# A helical minibinder for Rhizobium MutT

A phenylalanine projecting from a helix marked the center of this site on the DNA mismatch repair protein MutT from Rhizobium. Around it lay short strands and loops rich in acidic residues. Every structure and effect on binding described here came from computation, not experiment.

Target sequence: MLSDDQSNSAIPTAARDIQQAGAICYRRNGSGQLRVLLVGSRRNGRWGVPKGHLDPGETTSQAAGRESFEEAGVVGDVETTIFGSFSYHKDSSPHHYHVTVHLLQVAEAQLDFPEKGTRKQKWFPLKVAIRDAAQPGLRALLSRLEGTQL

Starting binder, 67 residues: ERFFNRRGRRRRRRRLRYSRQYARYRRRYILRRLANGQFNRRELRRAIRQFLAILAPIRARARALQQ

A model of the two together, with the target as the first chain:
């Protein structure tokens, strides 16, 4: 139950709700099909969206955009309206993580970015992203995107 | 005590560096699209608003590191 950042032995900790923000990063190909960028978890490589904690004073849309750049190197237009949310649990933590999700229309993908090389990343056809995303709640949000006019 | 302060300061400095990098790429994105005539007025206004929203946290983090 320890992370690399912990300096002490495992400490029993009451479960907490941890708030995060993340983005479904999408673009359209030449035939109009939606493609979604997923990143692999650093711990186990399972597919998800870029996400993380809010910095002081950030809104969830600001954090979603920043995390998408830091983890995946993408820049684009971030919707300020919350698209939805999902929850997940880590085996290494007693905490329950709640992720507020914004849509991000990708305009550019940078070759150099903060977390380059630490996670696999891949552009998926939307139907494949719905199947391969690790968290059931994220799969539900991606399914909802399939029915959404963008 | 000092180890924890140094570790926190190093983490905050790294976060500031990443925020500055993000701001640079957002600025370049806006300028490139503007030069190519790829903004309508609503899109440009939104892009500028998003960019300015990045700058306030950068100022706050820089001030915190001066302490």
């Amino acid at each position: 139950m320890l992370s690399d950042d912990q300096s002490n032995s495992a400490i029993p900790t009451a479960a907490r709700d941890i708030q995060q923000a993340g983005a479904i990063c999408y673009r359209r190909n030449g035939s109009g099909q939606l493609r979604v960028l997923l990143v692999g978890s650093r711990r186990n490589g399972r597919w998800g969206v870029p996400k993380g904690h809010l910095d002081p004073g950030e809104t969830t849309s600001q954090a979603a955009g920043r995390e998408s750049f830091e983890e995946a190197g993408v820049v684009g237009d971030v919707e300020t309206t919350i698209f939805g949310s999902f929850s997940y649990h880590k085996d290494s933590s007693p905490h329950h993580y709640h992720v507020t999700v914004h849509l991000l229309q990708v305009a550019e993908a940078q070759l150099d970015f903060p977390e380059k090389g630490t996670r696999k990343q891949k552009w998926f056809p939307l139907k494949v992203a719905i199947r391969d995303a690790a968290q059931p709640g994220l799969r539900a949000l991606l399914s909802r995107l399939e029915g959404t006019q963008l | 005590e000092r180890f924890f302060n140094r570790r926190g300061r190093r983490r905050r400095r790294r976060r500031l560096r990443y925020s500055r990098q993000y701001a640079r790429y957002r600025r370049r994105y806006i300028l490139r699209r503007l030069a190519n005539g790829q903004f309508n007025r609503r899109e440009l206004r939104r892009a500028i608003r998003q960019f300015l929203a990045i700058l306030a946290p950068i100022r706050a983090r820089a001030r915190a590191l001066q302490q």

The binder's first helix surrounded that phenylalanine, F69, with Q21, Y22 and Y25, while Y18 and Y29 flanked the patch. Arginines from both binder helices paired with the target's carboxylates. Each mutant was built on, and compared with, the best design so far, called the current lead.

## 1. F4Q+R15W

F4Q+R15W greatly reduced predicted binding. In the first helix, R15 had formed salt bridges with the target's D55 and E70, despite lying near its R66. Uncharged tryptophan merely grazed D55. Position 4 lay outside the interface, so the lost ion pairs were the likelier cause.

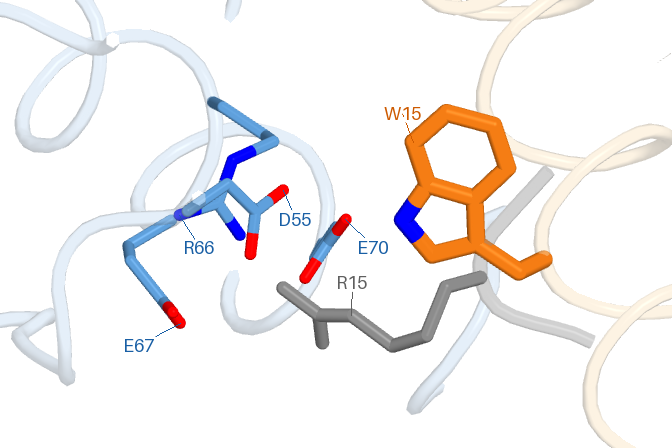
R15W near target D55, R66 and E70, with the old side chain gray, the new one orange and target residues blue. Here and below, any dashes link polar atoms that lie close in one sampled model; only those that persist from model to model count as bonds in the text.

## 2. Y25H

Y25H was predicted to be neutral and was not kept. Histidine preserved the tyrosine's contacts with target F69 and Q110 and added a hydrogen bond to Q110. A smaller aromatic ring apparently sufficed.

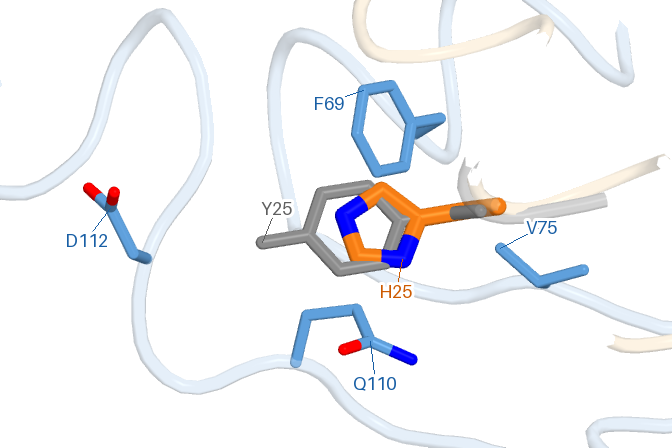
Y25H with target F69 and Q110.

## 3. Y18I+Q21R

The Y18I+Q21R mutant was a poorer predicted binder. Isoleucine still met the target's E70 and P114. Arginine stayed against target F69 and gained a salt bridge and backbone hydrogen bond with D112, but left P114. The new polar contacts may not have repaid the changes in packing.

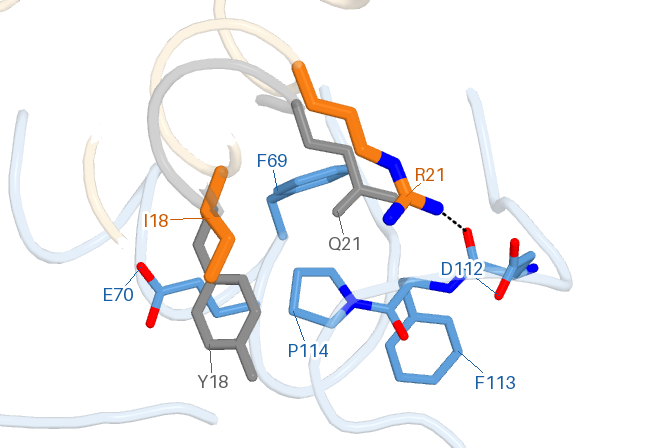
Q21R and Y18I with target F69, E70, D112 and P114.

## 4. F4K

With F4K, predicted binding was unchanged, and the current lead stood. Neither side chain engaged the target. This tolerance strengthened the suspicion that R15W had driven the loss in mutant 1.

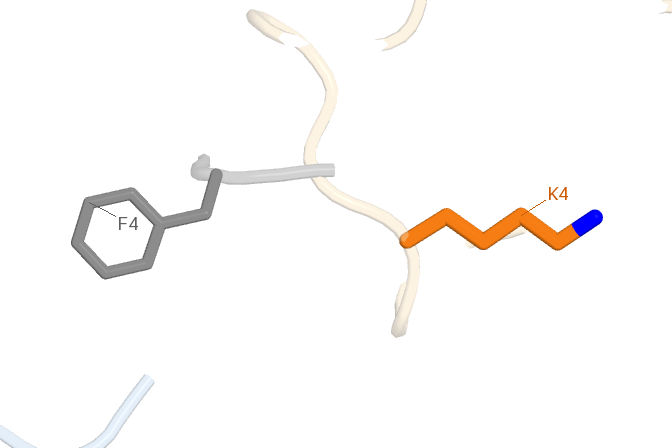
F4K, with the old binder laid onto the new pose and no target residue close enough to draw.

## 5. L44A+A47G

L44A+A47G was predicted to be strongly deleterious. Neither second-helix position touched the target, yet elsewhere binder R15 lost its salt bridge to target E70 and other contacts rearranged. Smaller side chains, particularly flexible glycine, may have weakened the helix that supported the binding face.

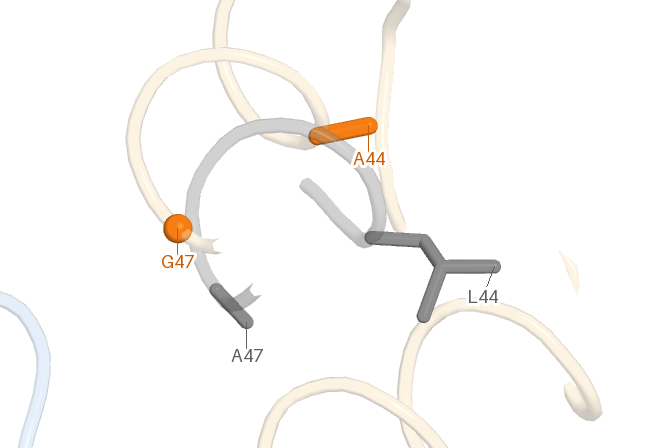
L44A and A47G, with no target residue close enough to draw.

## 6. Y18V+Q21A+Y22W

Predicted binding fell sharply with Y18V+Q21A+Y22W. The original residues had covered the target's G65, R66, F69, E70 and P114. The mutant could not be placed reliably, so its contacts were unknown. Shrinking two side chains while enlarging their neighbor plausibly spoiled the fit.

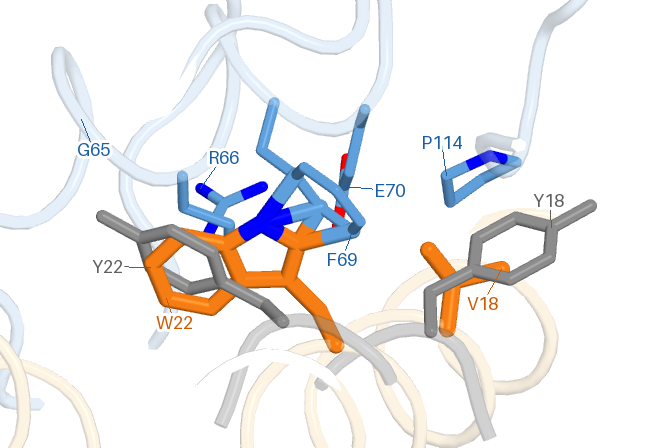
Y22W and Y18V near target G65, R66, F69, E70 and P114.

## 7. Y25M

Y25M gave a much poorer predicted binder, with no trustworthy docking arrangement. Tyrosine had rested against target F69 and Q110. Since histidine had served equally well, this position seemed to need a flat ring, perhaps with a polar edge, which flexible methionine lacks.

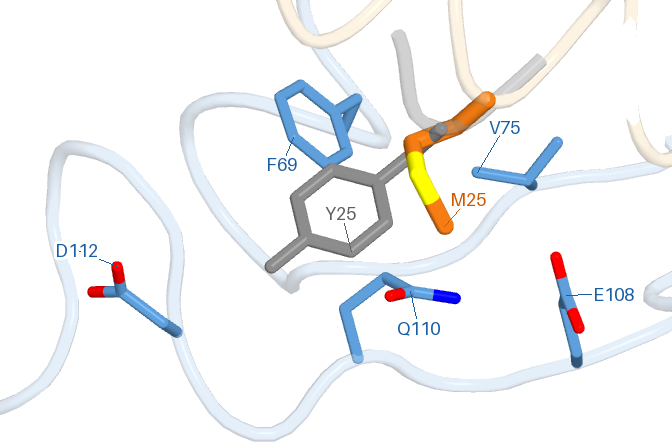
Y25M near target F69 and Q110.

## 8. R11H+Q21M

R11H+Q21M improved predicted binding and became the current lead. Glutamine had touched the target's F69 and P114; methionine kept both and reached D112 and F113. Its pliable, nonpolar chain probably suited this largely hydrophobic niche. Position 11 made no lasting contact, although its contribution was not tested separately.

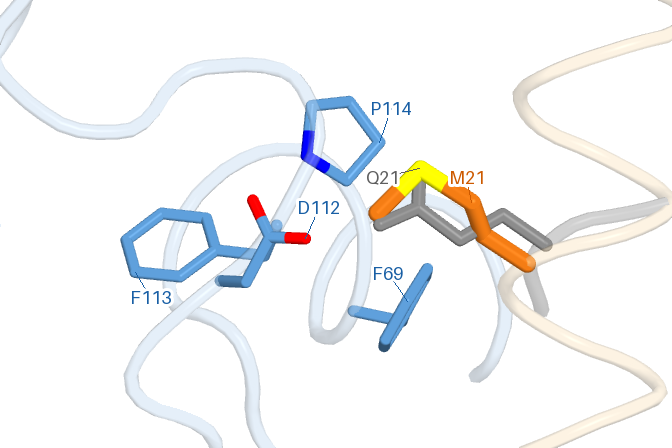
Q21M with target F69, D112, F113 and P114.

## 9. R61F

R61F was predicted to be deleterious. The second-helix arginine had paired with target D55, whereas phenylalanine found no consistent partner. In this background, giving up the salt bridge appeared to bring nothing comparable in return.

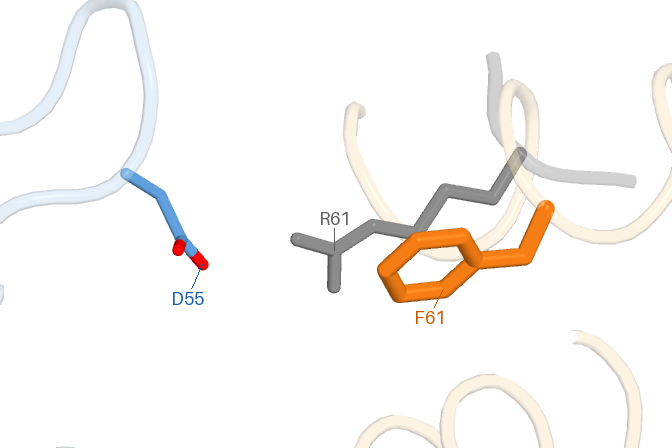
R61F near target D55.

## 10. E43Q

The E43Q mutant was a better predicted binder and took over as the current lead. This second-helix position touched the target in neither form, so contacts did not explain the gain. Removing a negative charge may have eased long-range repulsion from the acidic site.

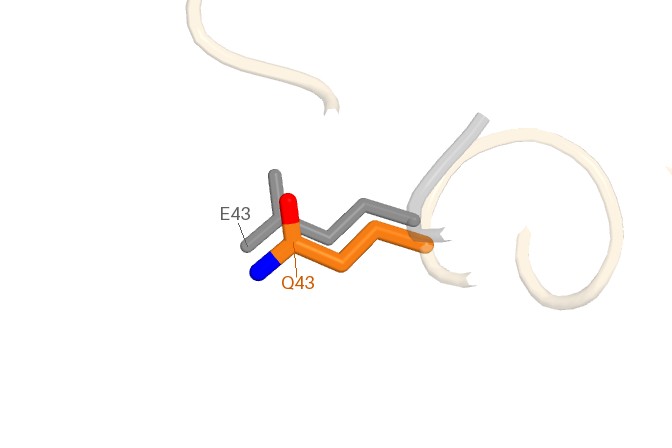
E43Q, with no target residue close enough to draw.

## 11. M21L+Y29F+A53M

M21L+Y29F+A53M reduced predicted binding severely. Branched leucine kept target F69 and D112 but lost F113 and P114. Phenylalanine exchanged target V75 for D77, while M53, like alanine, lay against target Q62. Binder R15 also lost its pairing with target E70. No single substitution could be blamed.

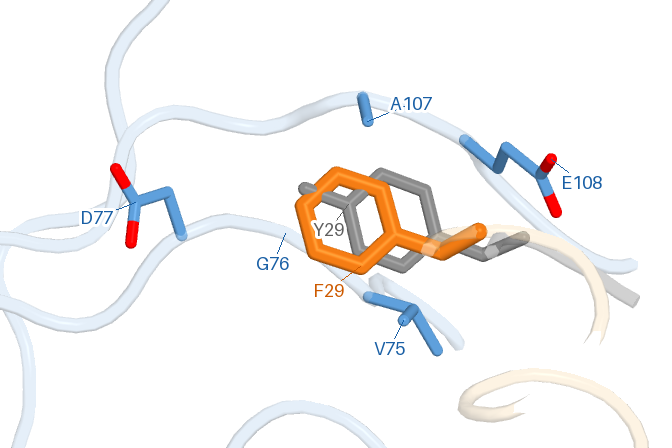
Y29F with target V75, G76, D77 and A107.

## 12. R49Q

R49Q left predicted binding unchanged and was not adopted. Neither residue at this second-helix position engaged the target, suggesting that not every positive charge mattered.

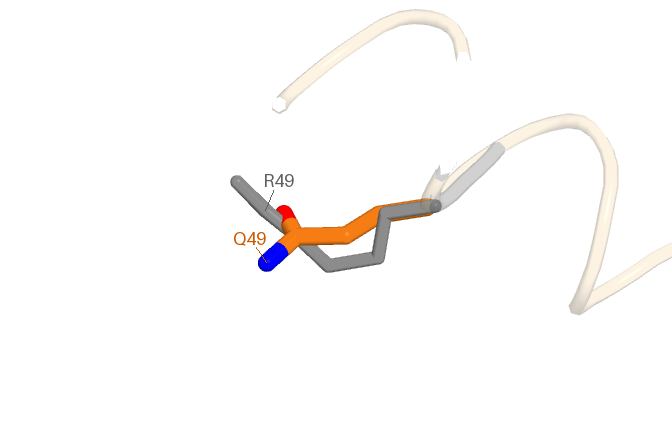
R49Q, with no target residue close enough to draw.

## 13. Y18R+M21R

Y18R+M21R made a poorer predicted binder. R18 left the target's P114 for salt bridges with E70 and E115, and R21 paired with D112 while retaining F69, F113 and P114. The binder shifted, and its Y22 lost a hydrogen bond to the backbone of target G65. As in mutant 3, extra ion pairs here did not ensure a better fit.

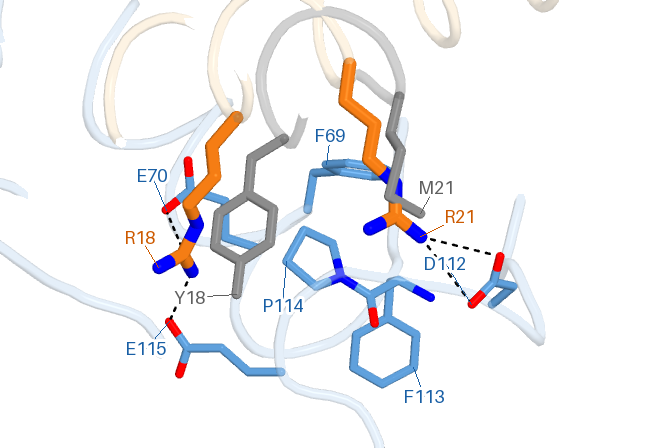
M21R and Y18R with target F69, E70, D112, P114 and E115.

## 14. P57T+R61F+A64Q

P57T+R61F+A64Q was predicted to be beneficial, and all three substitutions entered the current lead. T57 and F61 only brushed target D55, the salt bridge there was lost, and Q64 stayed clear. Elsewhere, binder Y18 regained contact with target E70. Because R61F alone had been unfavorable, its companions probably compensated, perhaps by relieving a proline-induced distortion of the second helix.

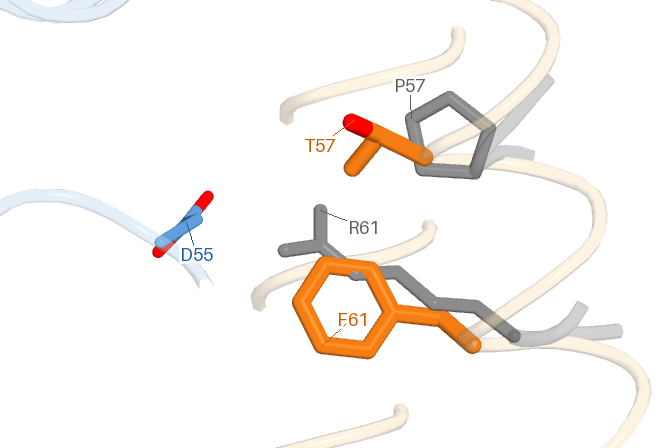
R61F and P57T near target D55.

## 15. Y18L+Y22F

With Y18L+Y22F, predicted binding was greatly reduced and the binder's placement became uncertain. Y18 had covered target E70 and P114. Y22 had lain against target G65, R66 and F69 while hydrogen-bonding to the backbone of G65 and R66. Losing its hydroxyl could have been costly, but so could losing the ring at position 18.

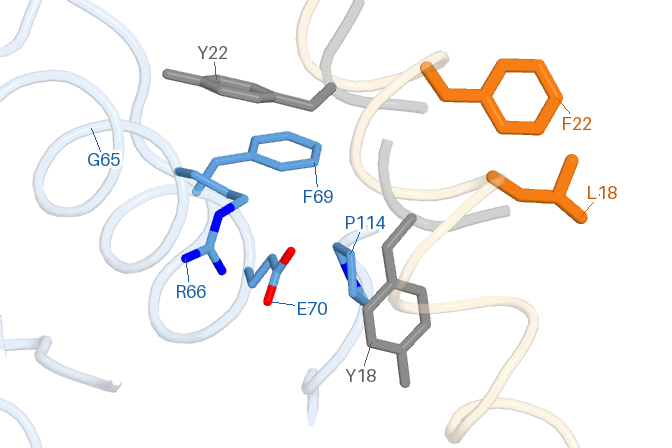
Y22F and Y18L near target G65, R66, F69, E70 and P114, with the mutant laid onto the earlier design's pose.

## 16. L44A+I48L+A60I

L44A+I48L+A60I proved neutral in the prediction and was set aside. Positions 44 and 48 remained outside the interface, and I60 made only a glancing new contact with target P56. Tolerance of L44A here pointed toward A47G as the trouble in mutant 5, though the backgrounds differed.

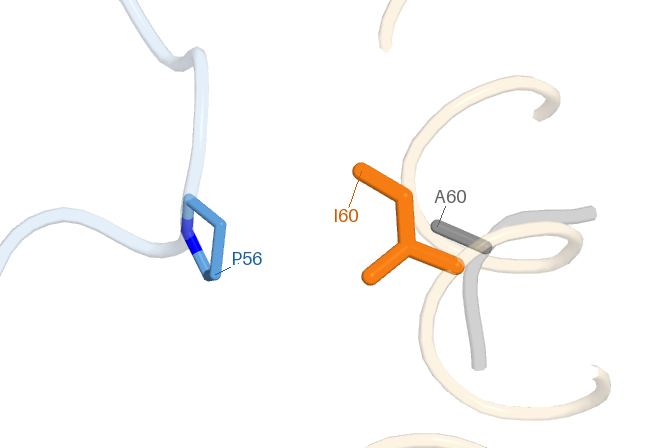
A60I near target P56.

## 17. R32N+A53Q

Predicted binding was unchanged by R32N+A53Q, so the current lead remained. Asparagine gave up the salt bridge to target E108, while glutamine kept target Q62 and reached E58. Either both changes mattered little or they offset each other.

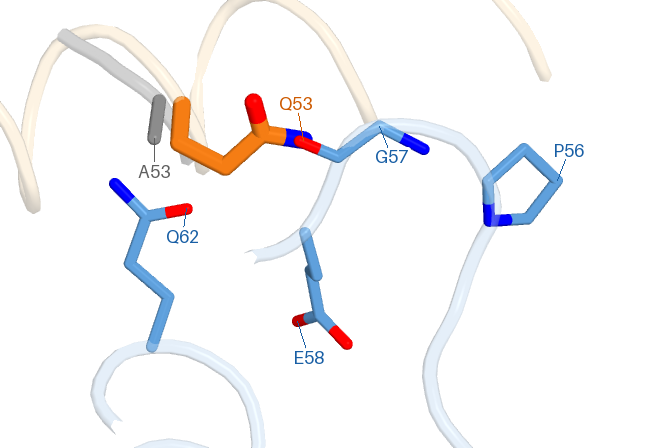
A53Q with target E58 and Q62.

## 18. Y18W+R46H

Y18W+R46H was predicted to be deleterious. Tryptophan preserved contact with target E70 and P114. R46 had formed salt bridges with target D77 and E79, hydrogen-bonded to the V78 backbone and leaned on T80; shorter, mostly uncharged histidine only skimmed T80. Binder R33 picked up D77, but the loss of that network was the likelier cause.

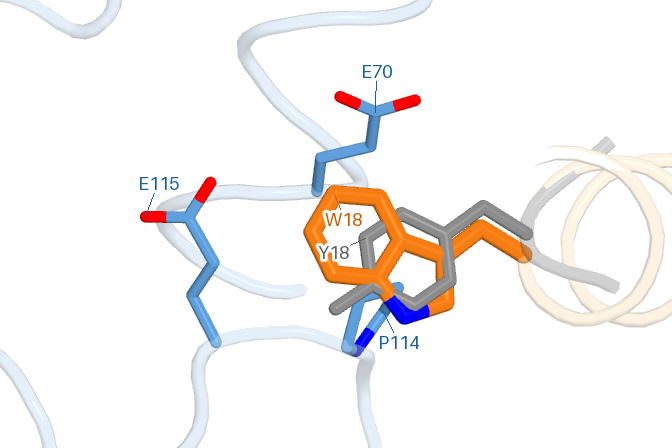
Y18W with target E70 and P114.

## The resulting design and what the site favors

Mutant 14 was the best design overall, a far better predicted binder than the start, with a confidently modelled interface. It carried R11H+Q21M+E43Q+P57T+R61F+A64Q.

Final sequence: ERFFNRRGRRHRRRRLRYSRMYARYRRRYILRRLANGQFNRRQLRRAIRQFLAILATIRAFARQLQQ

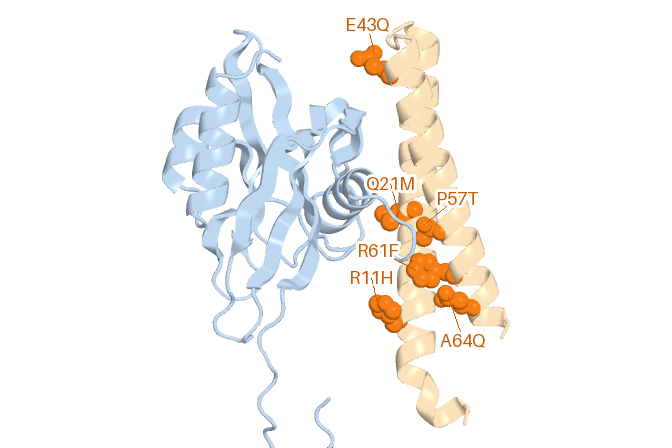
The final complex, with the target pale blue, the binder pale orange and side chains that differ from the start as orange spheres.

The predictions favored an aromatic and nonpolar center around target F69. Binder position 21 did best with methionine reaching toward target F113 and P114, and position 25 accepted tyrosine or histidine. Tyrosines at 18, 22 and 29 completed this face, with Y22 and Y29 also hydrogen-bonding to the target's backbone. Every mutant replacing one of these three fared worse, although each carried other substitutions too.

At the rim, the predictions favored arginine at binder position 15, facing target D55 and E70, and at 46, facing D77 and E79. The salt bridges from binder positions 32 and 61 could be given up alongside other changes. Away from the interface, the favored designs had glutamine instead of glutamate at 43 and no proline at 57. The choices to avoid were methionine at 25, probably glycine at 47, and arginines at 18 and 21 that traded the central fit for more salt bridges.